Client: The target is a bacterial DUF3127 domain-containing protein, possibly just one domain of it, and I have a 72-residue minibinder.

Target sequence: MAYELSGKIKLIQDPQTFESGFTKREMVVTVEDGKYPQEIALEFVQDKIALLDALQPGQEVKVSFDLRGREYKGRYFNNLQGWRVDVLSGDGDGGNSGETHYPEPSDFDDGDIPF

Starting binder: MEYLAERLIKRVHRSSDSAGVVAYRFLRENSWLTEDDIIEIGDFLVTNNLAGAISDRDVDEILEMFIIYVNQ

In silico complex, binder last:
């Protein structure tokens, strides 16, 4: 199931590599919620780790993610697994200024974007 | 306990035995683990399953074995 959130990058952790070769990388995004900002951790795994290479703290982003969850011994665990990151509002400092493989900003994928 | 969970996952991936059998041997080799330690390892296994580091089938077999082992 696809979800989205938007906010300011608070931090990007270094990649973590398991002995099996599995790799993951965490990014925390601060999502404004009126009085109480929400610090939301998202994980990027394997090939998706590279999505974070061009990003830095302070950028405004929209993150597309899958929501995963499981119960264990009466406790509920959640995981937000990111698969796309879009830099918002024309902040091109960390991105490119030209149209490349990213011909349409992710706002073209929203429901208000024509084909 | 997180390191132990990662070691167990590695063993499961490298073994031709079922994940349950591998988990039983792991617990026998680490007999110093308390019940609370085993529960904590289970928490990390769930976290790793949700991240995609271990399959649903394998994590379910391990957690079932943990429950059996603790209840002996």
């Amino acid at each position: 199931m696809a979800y989205e959130l938007s906010g300011k990058i608070k931090l990007i952790q270094d990649p973590q590599t398991f002995e099996s070769g599995f790799t993951k990388r965490e990014m925390v995004v601060t999502v404004e919620d009126g009085k109480y900002p929400q610090e939301i951790a998202l994980e990027f795994v394997q090939d998706k780790i590279a999505l974070l290479d061009a990003l830095q703290p302070g950028q405004e982003v929209k993150v597309s993610f899958d929501l995963r969850g499981r119960e264990y011994k009466g406790r509920y665990f959640n995981n937000l697994q990111g698969w796309r990151v879009d830099v918002l509002s024309g902040d091109g400092d960390g991105g490119n200024s030209g149209e490349t493989h990213y011909p349409e900003p992710s706002d073209f994928d929203d429901g208000d974007i024509p084909f | 306990m997180e390191y132990l969970a990662e070691r167990l996952i590695k063993r499961v991936h490298r073994s031709s035995d079922s994940a349950g059998v591998v988990a039983y041997r792991f617990l026998r080799e680490n007999s110093w683990l308390t019940e609370d330690d085993i529960i904590e390892i289970g928490d990390f296994l769930v976290t790793n399953n949700l991240a995609g580091a271990i399959s649903d089938r394998d994590v379910d077999e391990i957690l079932e074995m943990f429950i059996i082992y603790v209840n002996q």

What does the site look like?

Consultant: It is mostly strands, with F18 and F22 flanking a loop that carries E19 and S20, and Y72 and F77 lying among R68, R70, K73 and R75. The binder's helix 3 makes most of the contact, joined by helices 1 and 4. Every structure and outcome here is computed, not measured.

Client: With the starting binder as the reference, what does the mutation E6→D do?

Consultant: The modelled interface improves, and this design becomes the reference. In helix 1, E6 rests against the target's F18. The shorter aspartate keeps that contact and hydrogen-bonds to the backbone of E19 and S20, and to the S20 side chain. These bonds seem to outweigh the nearby negative charge of E19.

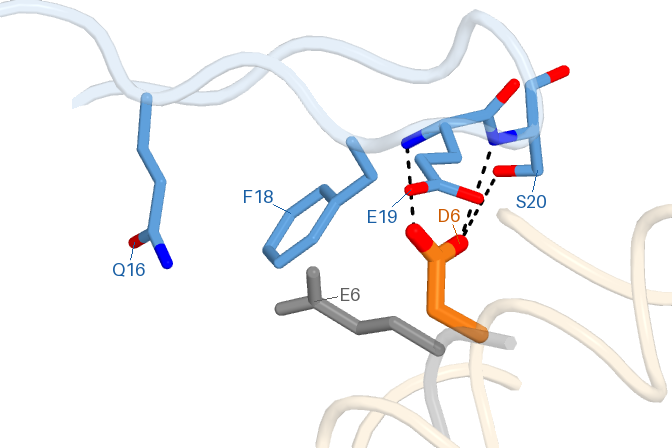
E6→D beside target Q16, F18, E19 and S20, with the old side chain gray, the new one orange and target residues blue. Here and below, any dashes link polar atoms that lie close in one sampled model; the text goes by what most predictions agree on, which may be fewer bonds.

Client: What about L63→A in helix 4?

Consultant: The calculation disfavors it, so L63 stays. Both side chains touch the target's Y72, but alanine probably covers less of the ring. The binder's N49 also loses a backbone hydrogen bond to target R68.

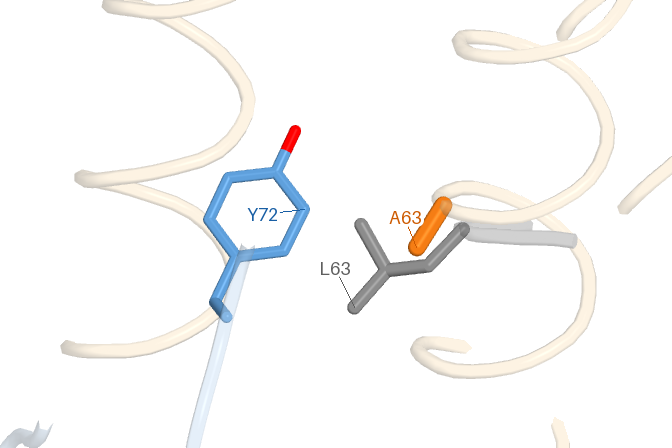
L63→A beside target Y72.

Client: And D43→M in helix 3?

Consultant: Computed binding goes up, and M43 joins the reference. Aspartate lies against the target's Y72 and F77 and forms a salt bridge with R75; methionine gives up the bridge but nestles against all three. A flexible nonpolar chain appears to suit this aromatic patch, even though binder Y3 loses touch with target E19, and binder N49 loses its hydrogen bond to R70.

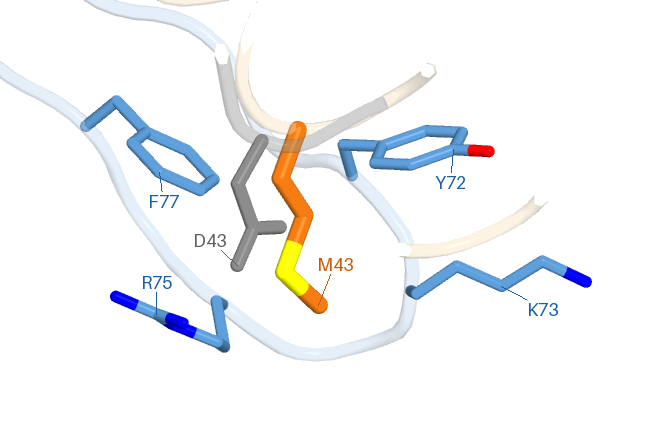
D43→M among target Y72, K73, R75 and F77.

Client: How does N48→F, in the same helix, fare?

Consultant: By the model, this design is more likely to bind, and it becomes the reference. Asparagine only grazes the target's F18, whereas phenylalanine settles against both F18 and F22. The gain plausibly comes from burying aromatic surfaces together.

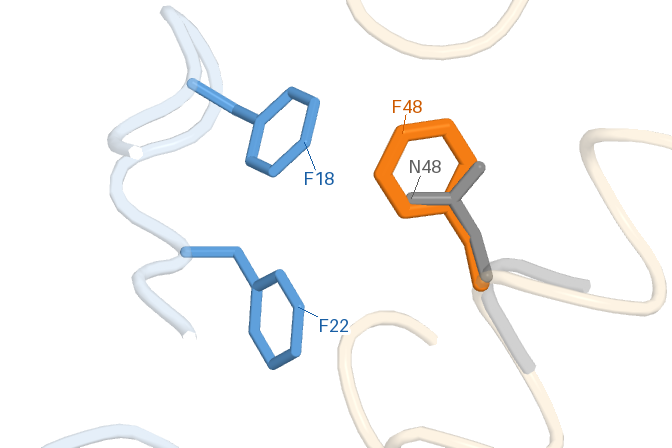
N48→F beside target F18 and F22.

Client: Back in helix 1, what happens with D6→L?

Consultant: The modelled interface deteriorates sharply, so D6 stays. Leucine still meets the target's F18, but its side chain cannot hydrogen-bond to E19 or S20. Binder I9 also parts from target S20, and binder F48 from F22. A new salt bridge from binder K10 to E19 evidently fails to compensate.

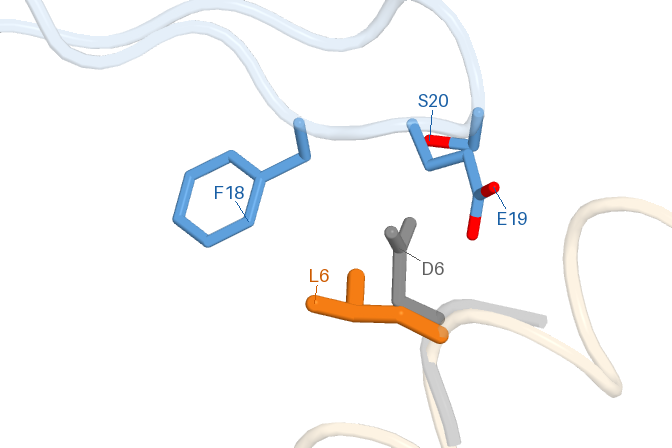
D6→L beside target F18, E19 and S20.

Client: What about L50→F together with A51→I, both in helix 3?

Consultant: Computed binding goes down steeply, and neither is kept. L50 sits against the target's R68, G69, R70, F77, N78 and N79. Phenylalanine retains these neighbors and adds a backbone hydrogen bond to Q81, while isoleucine loses alanine's bond to Q81 and reaches V45. Binder F48 and K10 lose contact with target F22 and S20, respectively. Extra bulk may shift the binder, but neither mutation can be blamed alone.

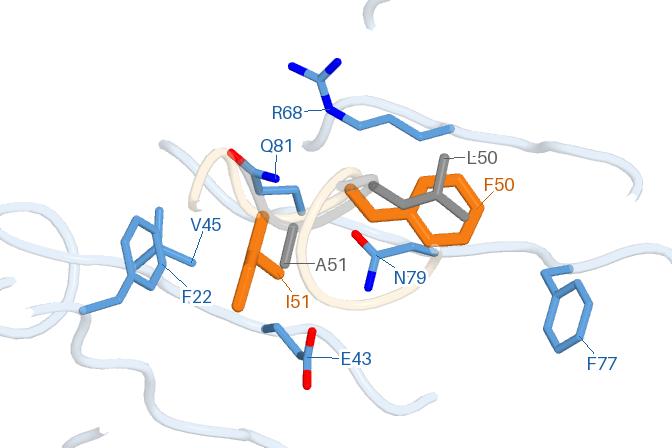
L50→F and A51→I among target F22, E43, V45, R68, F77, N79 and Q81.

Client: And E64→D in helix 4?

Consultant: Computed binding is about the same, and the reference stands. Neither acid has a steady contact with the target, which may explain why length matters little here.

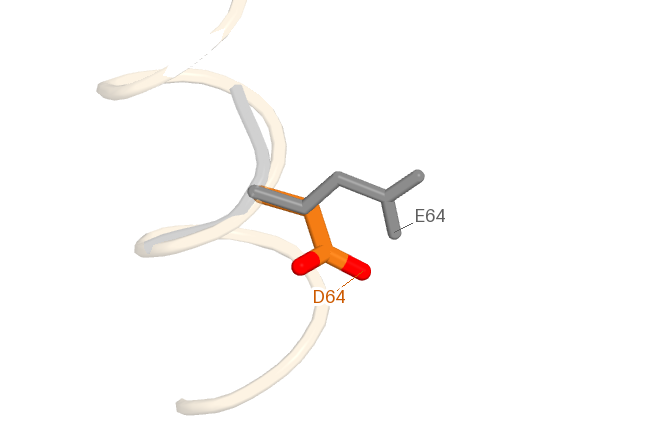
E64→D, with no target residue close enough to be drawn.

Client: Suppose L50→F is paired with A53→E, in the loop after helix 3?

Consultant: That design is far less likely to bind, by the model, and is set aside. In the reference, L50 lies across the target's strands and A53 touches its F22. The variant cannot be placed reliably on the target, so there are no new contacts to explain the drop.

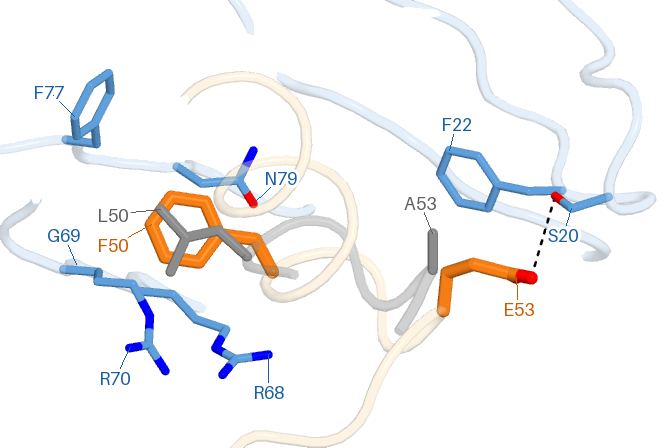
L50→F and A53→E with target S20, F22, R68, G69, R70, F77 and N79.

Client: What does L50→Q do alone?

Consultant: It is strongly disfavored by the calculation, so L50 remains. Glutamine keeps the backbone hydrogen bond to the target's R68 and still lies along R68 to R70, but loses leucine's contacts with F77, N78 and N79. This suggests that a polar amide is a poor substitute for a branched hydrocarbon spanning both strands.

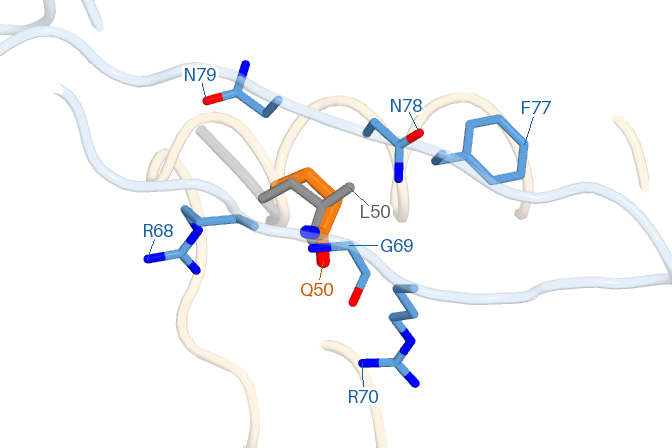
L50→Q among target R68, G69, R70, F77, N78 and N79.

Client: How about F66→M in helix 4?

Consultant: The modelled interface is essentially unchanged, and F66 stays. Neither the ring nor the methionine engages the target consistently.

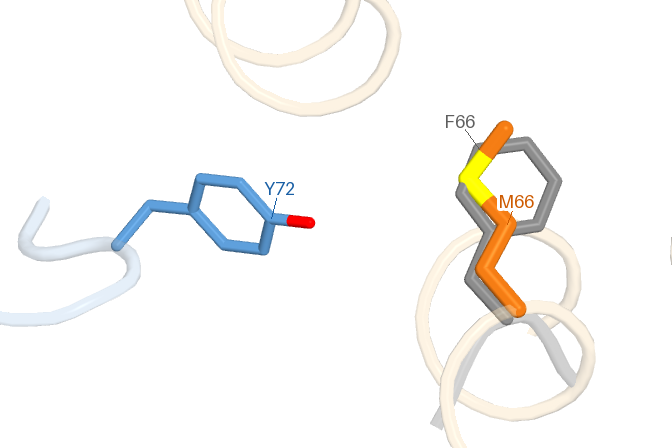
F66→M with target Y72.

Client: What of T47→Q in helix 3 with I67→D in helix 4?

Consultant: The calculation favors the pair, and both enter the reference. T47 only brushes the target's F77, while the longer glutamine rests against it. I67 has no lasting target contact, while aspartate forms a salt bridge with K73. Either or both could supply the gain.

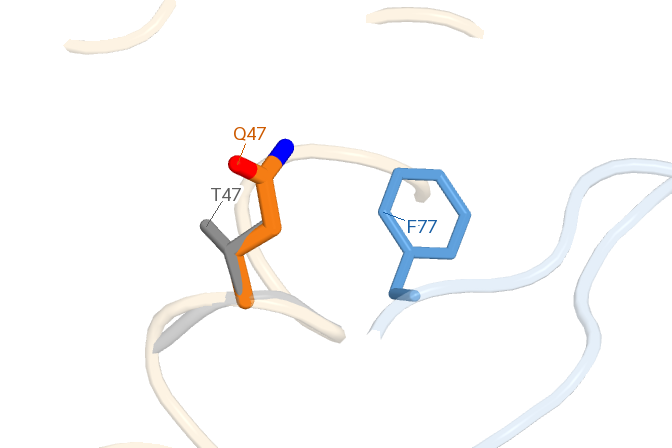
T47→Q beside target F77, with the old binder laid onto the new pose.

Client: And V59→A in helix 4?

Consultant: Computed binding holds roughly level, so V59 is retained. Both side chains only skim the target's R70. Binder N49 regains its hydrogen bond to R70, without apparent benefit.

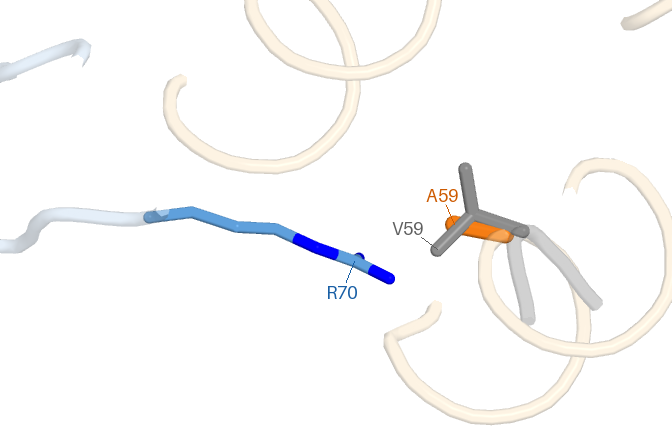
V59→A beside target R70.

Client: What does Y3→F do in helix 1?

Consultant: By the model, the design is about as likely to bind, and the reference keeps Y3. Tyrosine touches the target's E19, while phenylalanine has no stable partner, so that contact seems dispensable.

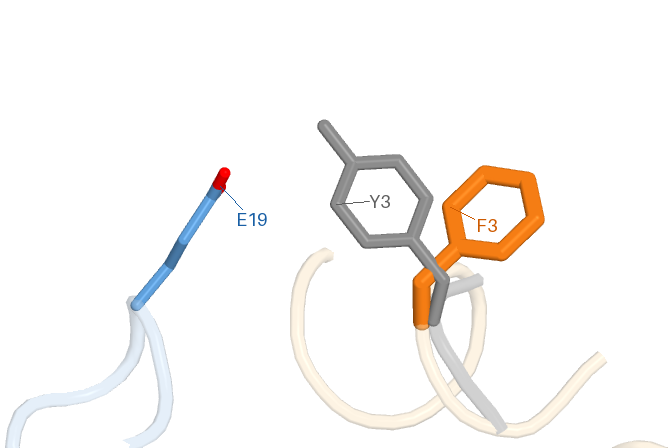
Y3→F beside target E19.

Client: How does D6→F fare with I39→A in helix 3?

Consultant: The modelled interface deteriorates greatly, and both are dropped. Phenylalanine touches the target's F18 and E19 but lacks aspartate's hydrogen bonds. I39 leans on target K73, whereas alanine scarcely reaches Y72 or K73. Binder I9 and K10 part from S20, and binder F48 from F22, although K10 gains a salt bridge to E19. The resemblance to D6→L points toward position 6, but I39→A may contribute.

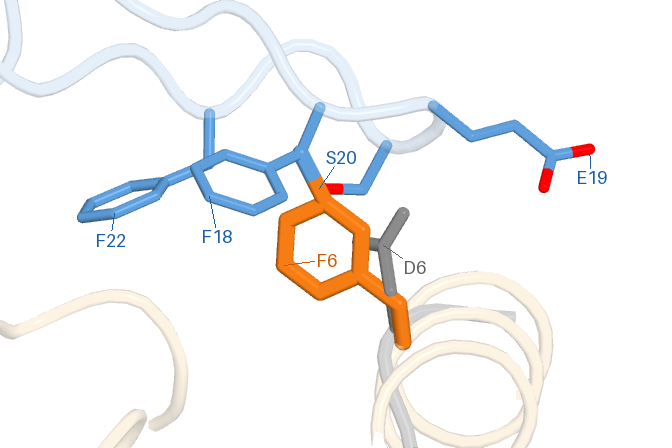
D6→F beside target F18, E19, S20 and F22.

Client: What about A53→F with D67→Y?

Consultant: Computed binding goes down, leaving the reference as it is. In the binder's loop, phenylalanine extends alanine's contact with target F22 to S20 and G21. In helix 4, tyrosine loses the salt bridge to K73 and finds no steady replacement. The cost could reflect that lost charge pair, crowding at the loop, or both.

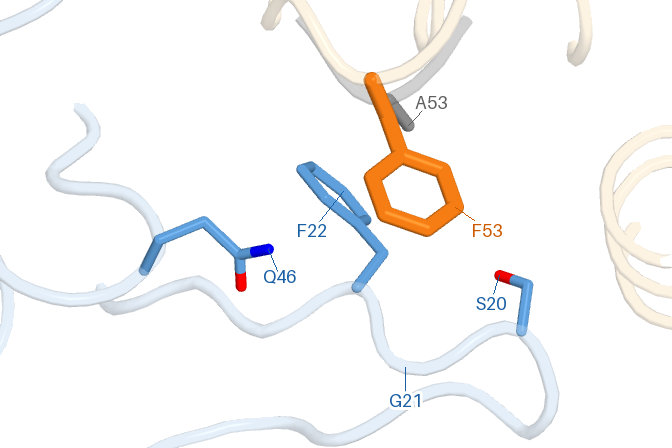
A53→F beside target S20, G21, F22 and Q46.

Client: And L63→I?

Consultant: The calculation has no real preference, so L63 stays. Isoleucine meets the target's Y72 as leucine does. Taken with the alanine result, this suggests that nonpolar bulk matters more here than where the chain branches.

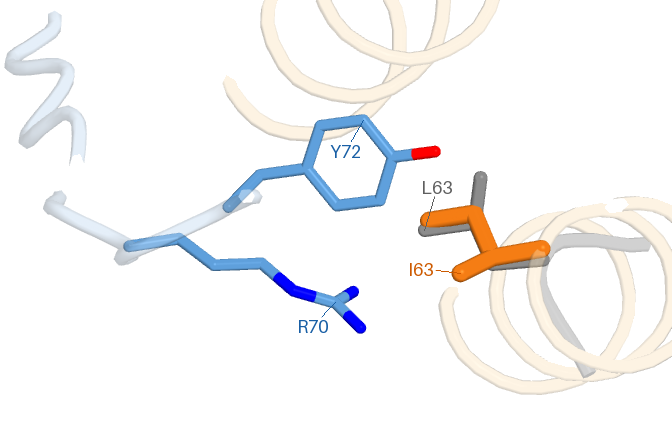
L63→I beside target R70 and Y72.

Client: Which design ranks highest overall?

Consultant: The one carrying E6→D, D43→M, T47→Q, N48→F and I67→D. By the model it is far more likely to bind than the starting binder, and its interface is predicted with confidence.

Final binder: MEYLADRLIKRVHRSSDSAGVVAYRFLRENSWLTEDDIIEIGMFLVQFNLAGAISDRDVDEILEMFDIYVNQ

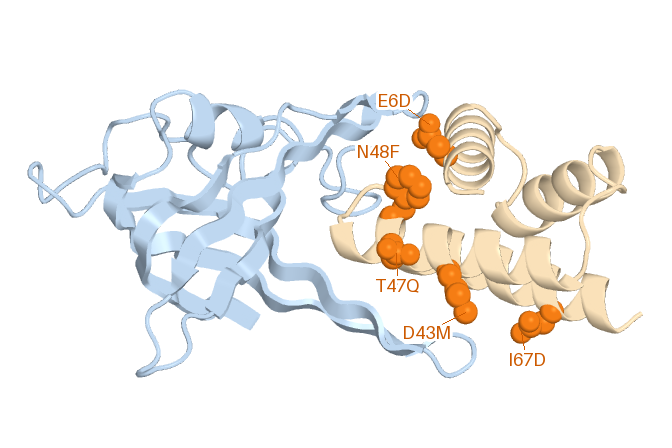
The whole final complex, with the target pale blue, the binder pale orange and side chains that differ from the start as orange spheres.

Client: So what does this target want from a binder?

Consultant: The predictions favor nonpolar contact along helix 3, supported by well-placed polar groups. At binder position 6 they favor aspartate, a short hydrogen-bond acceptor facing the target's E19 and S20. At 50 they favor leucine, spanning the strands that carry R70 and F77. They also prefer methionine at 43 against target Y72, R75 and F77, an aromatic ring at 48 against F18 and F22, and leucine or isoleucine at 63 against Y72. Binder Q47 and D67 are favored as a pair, reaching target F77 and K73.

The predictions argue against large nonpolar residues at 6, glutamine at 50 and alanine at 63. Designs that enlarge L50, A51 or A53, or trim I39, are also disfavored, though that evidence comes only from paired mutations. The substitutions at 3, 59, 64 and 66 make little difference to computed binding.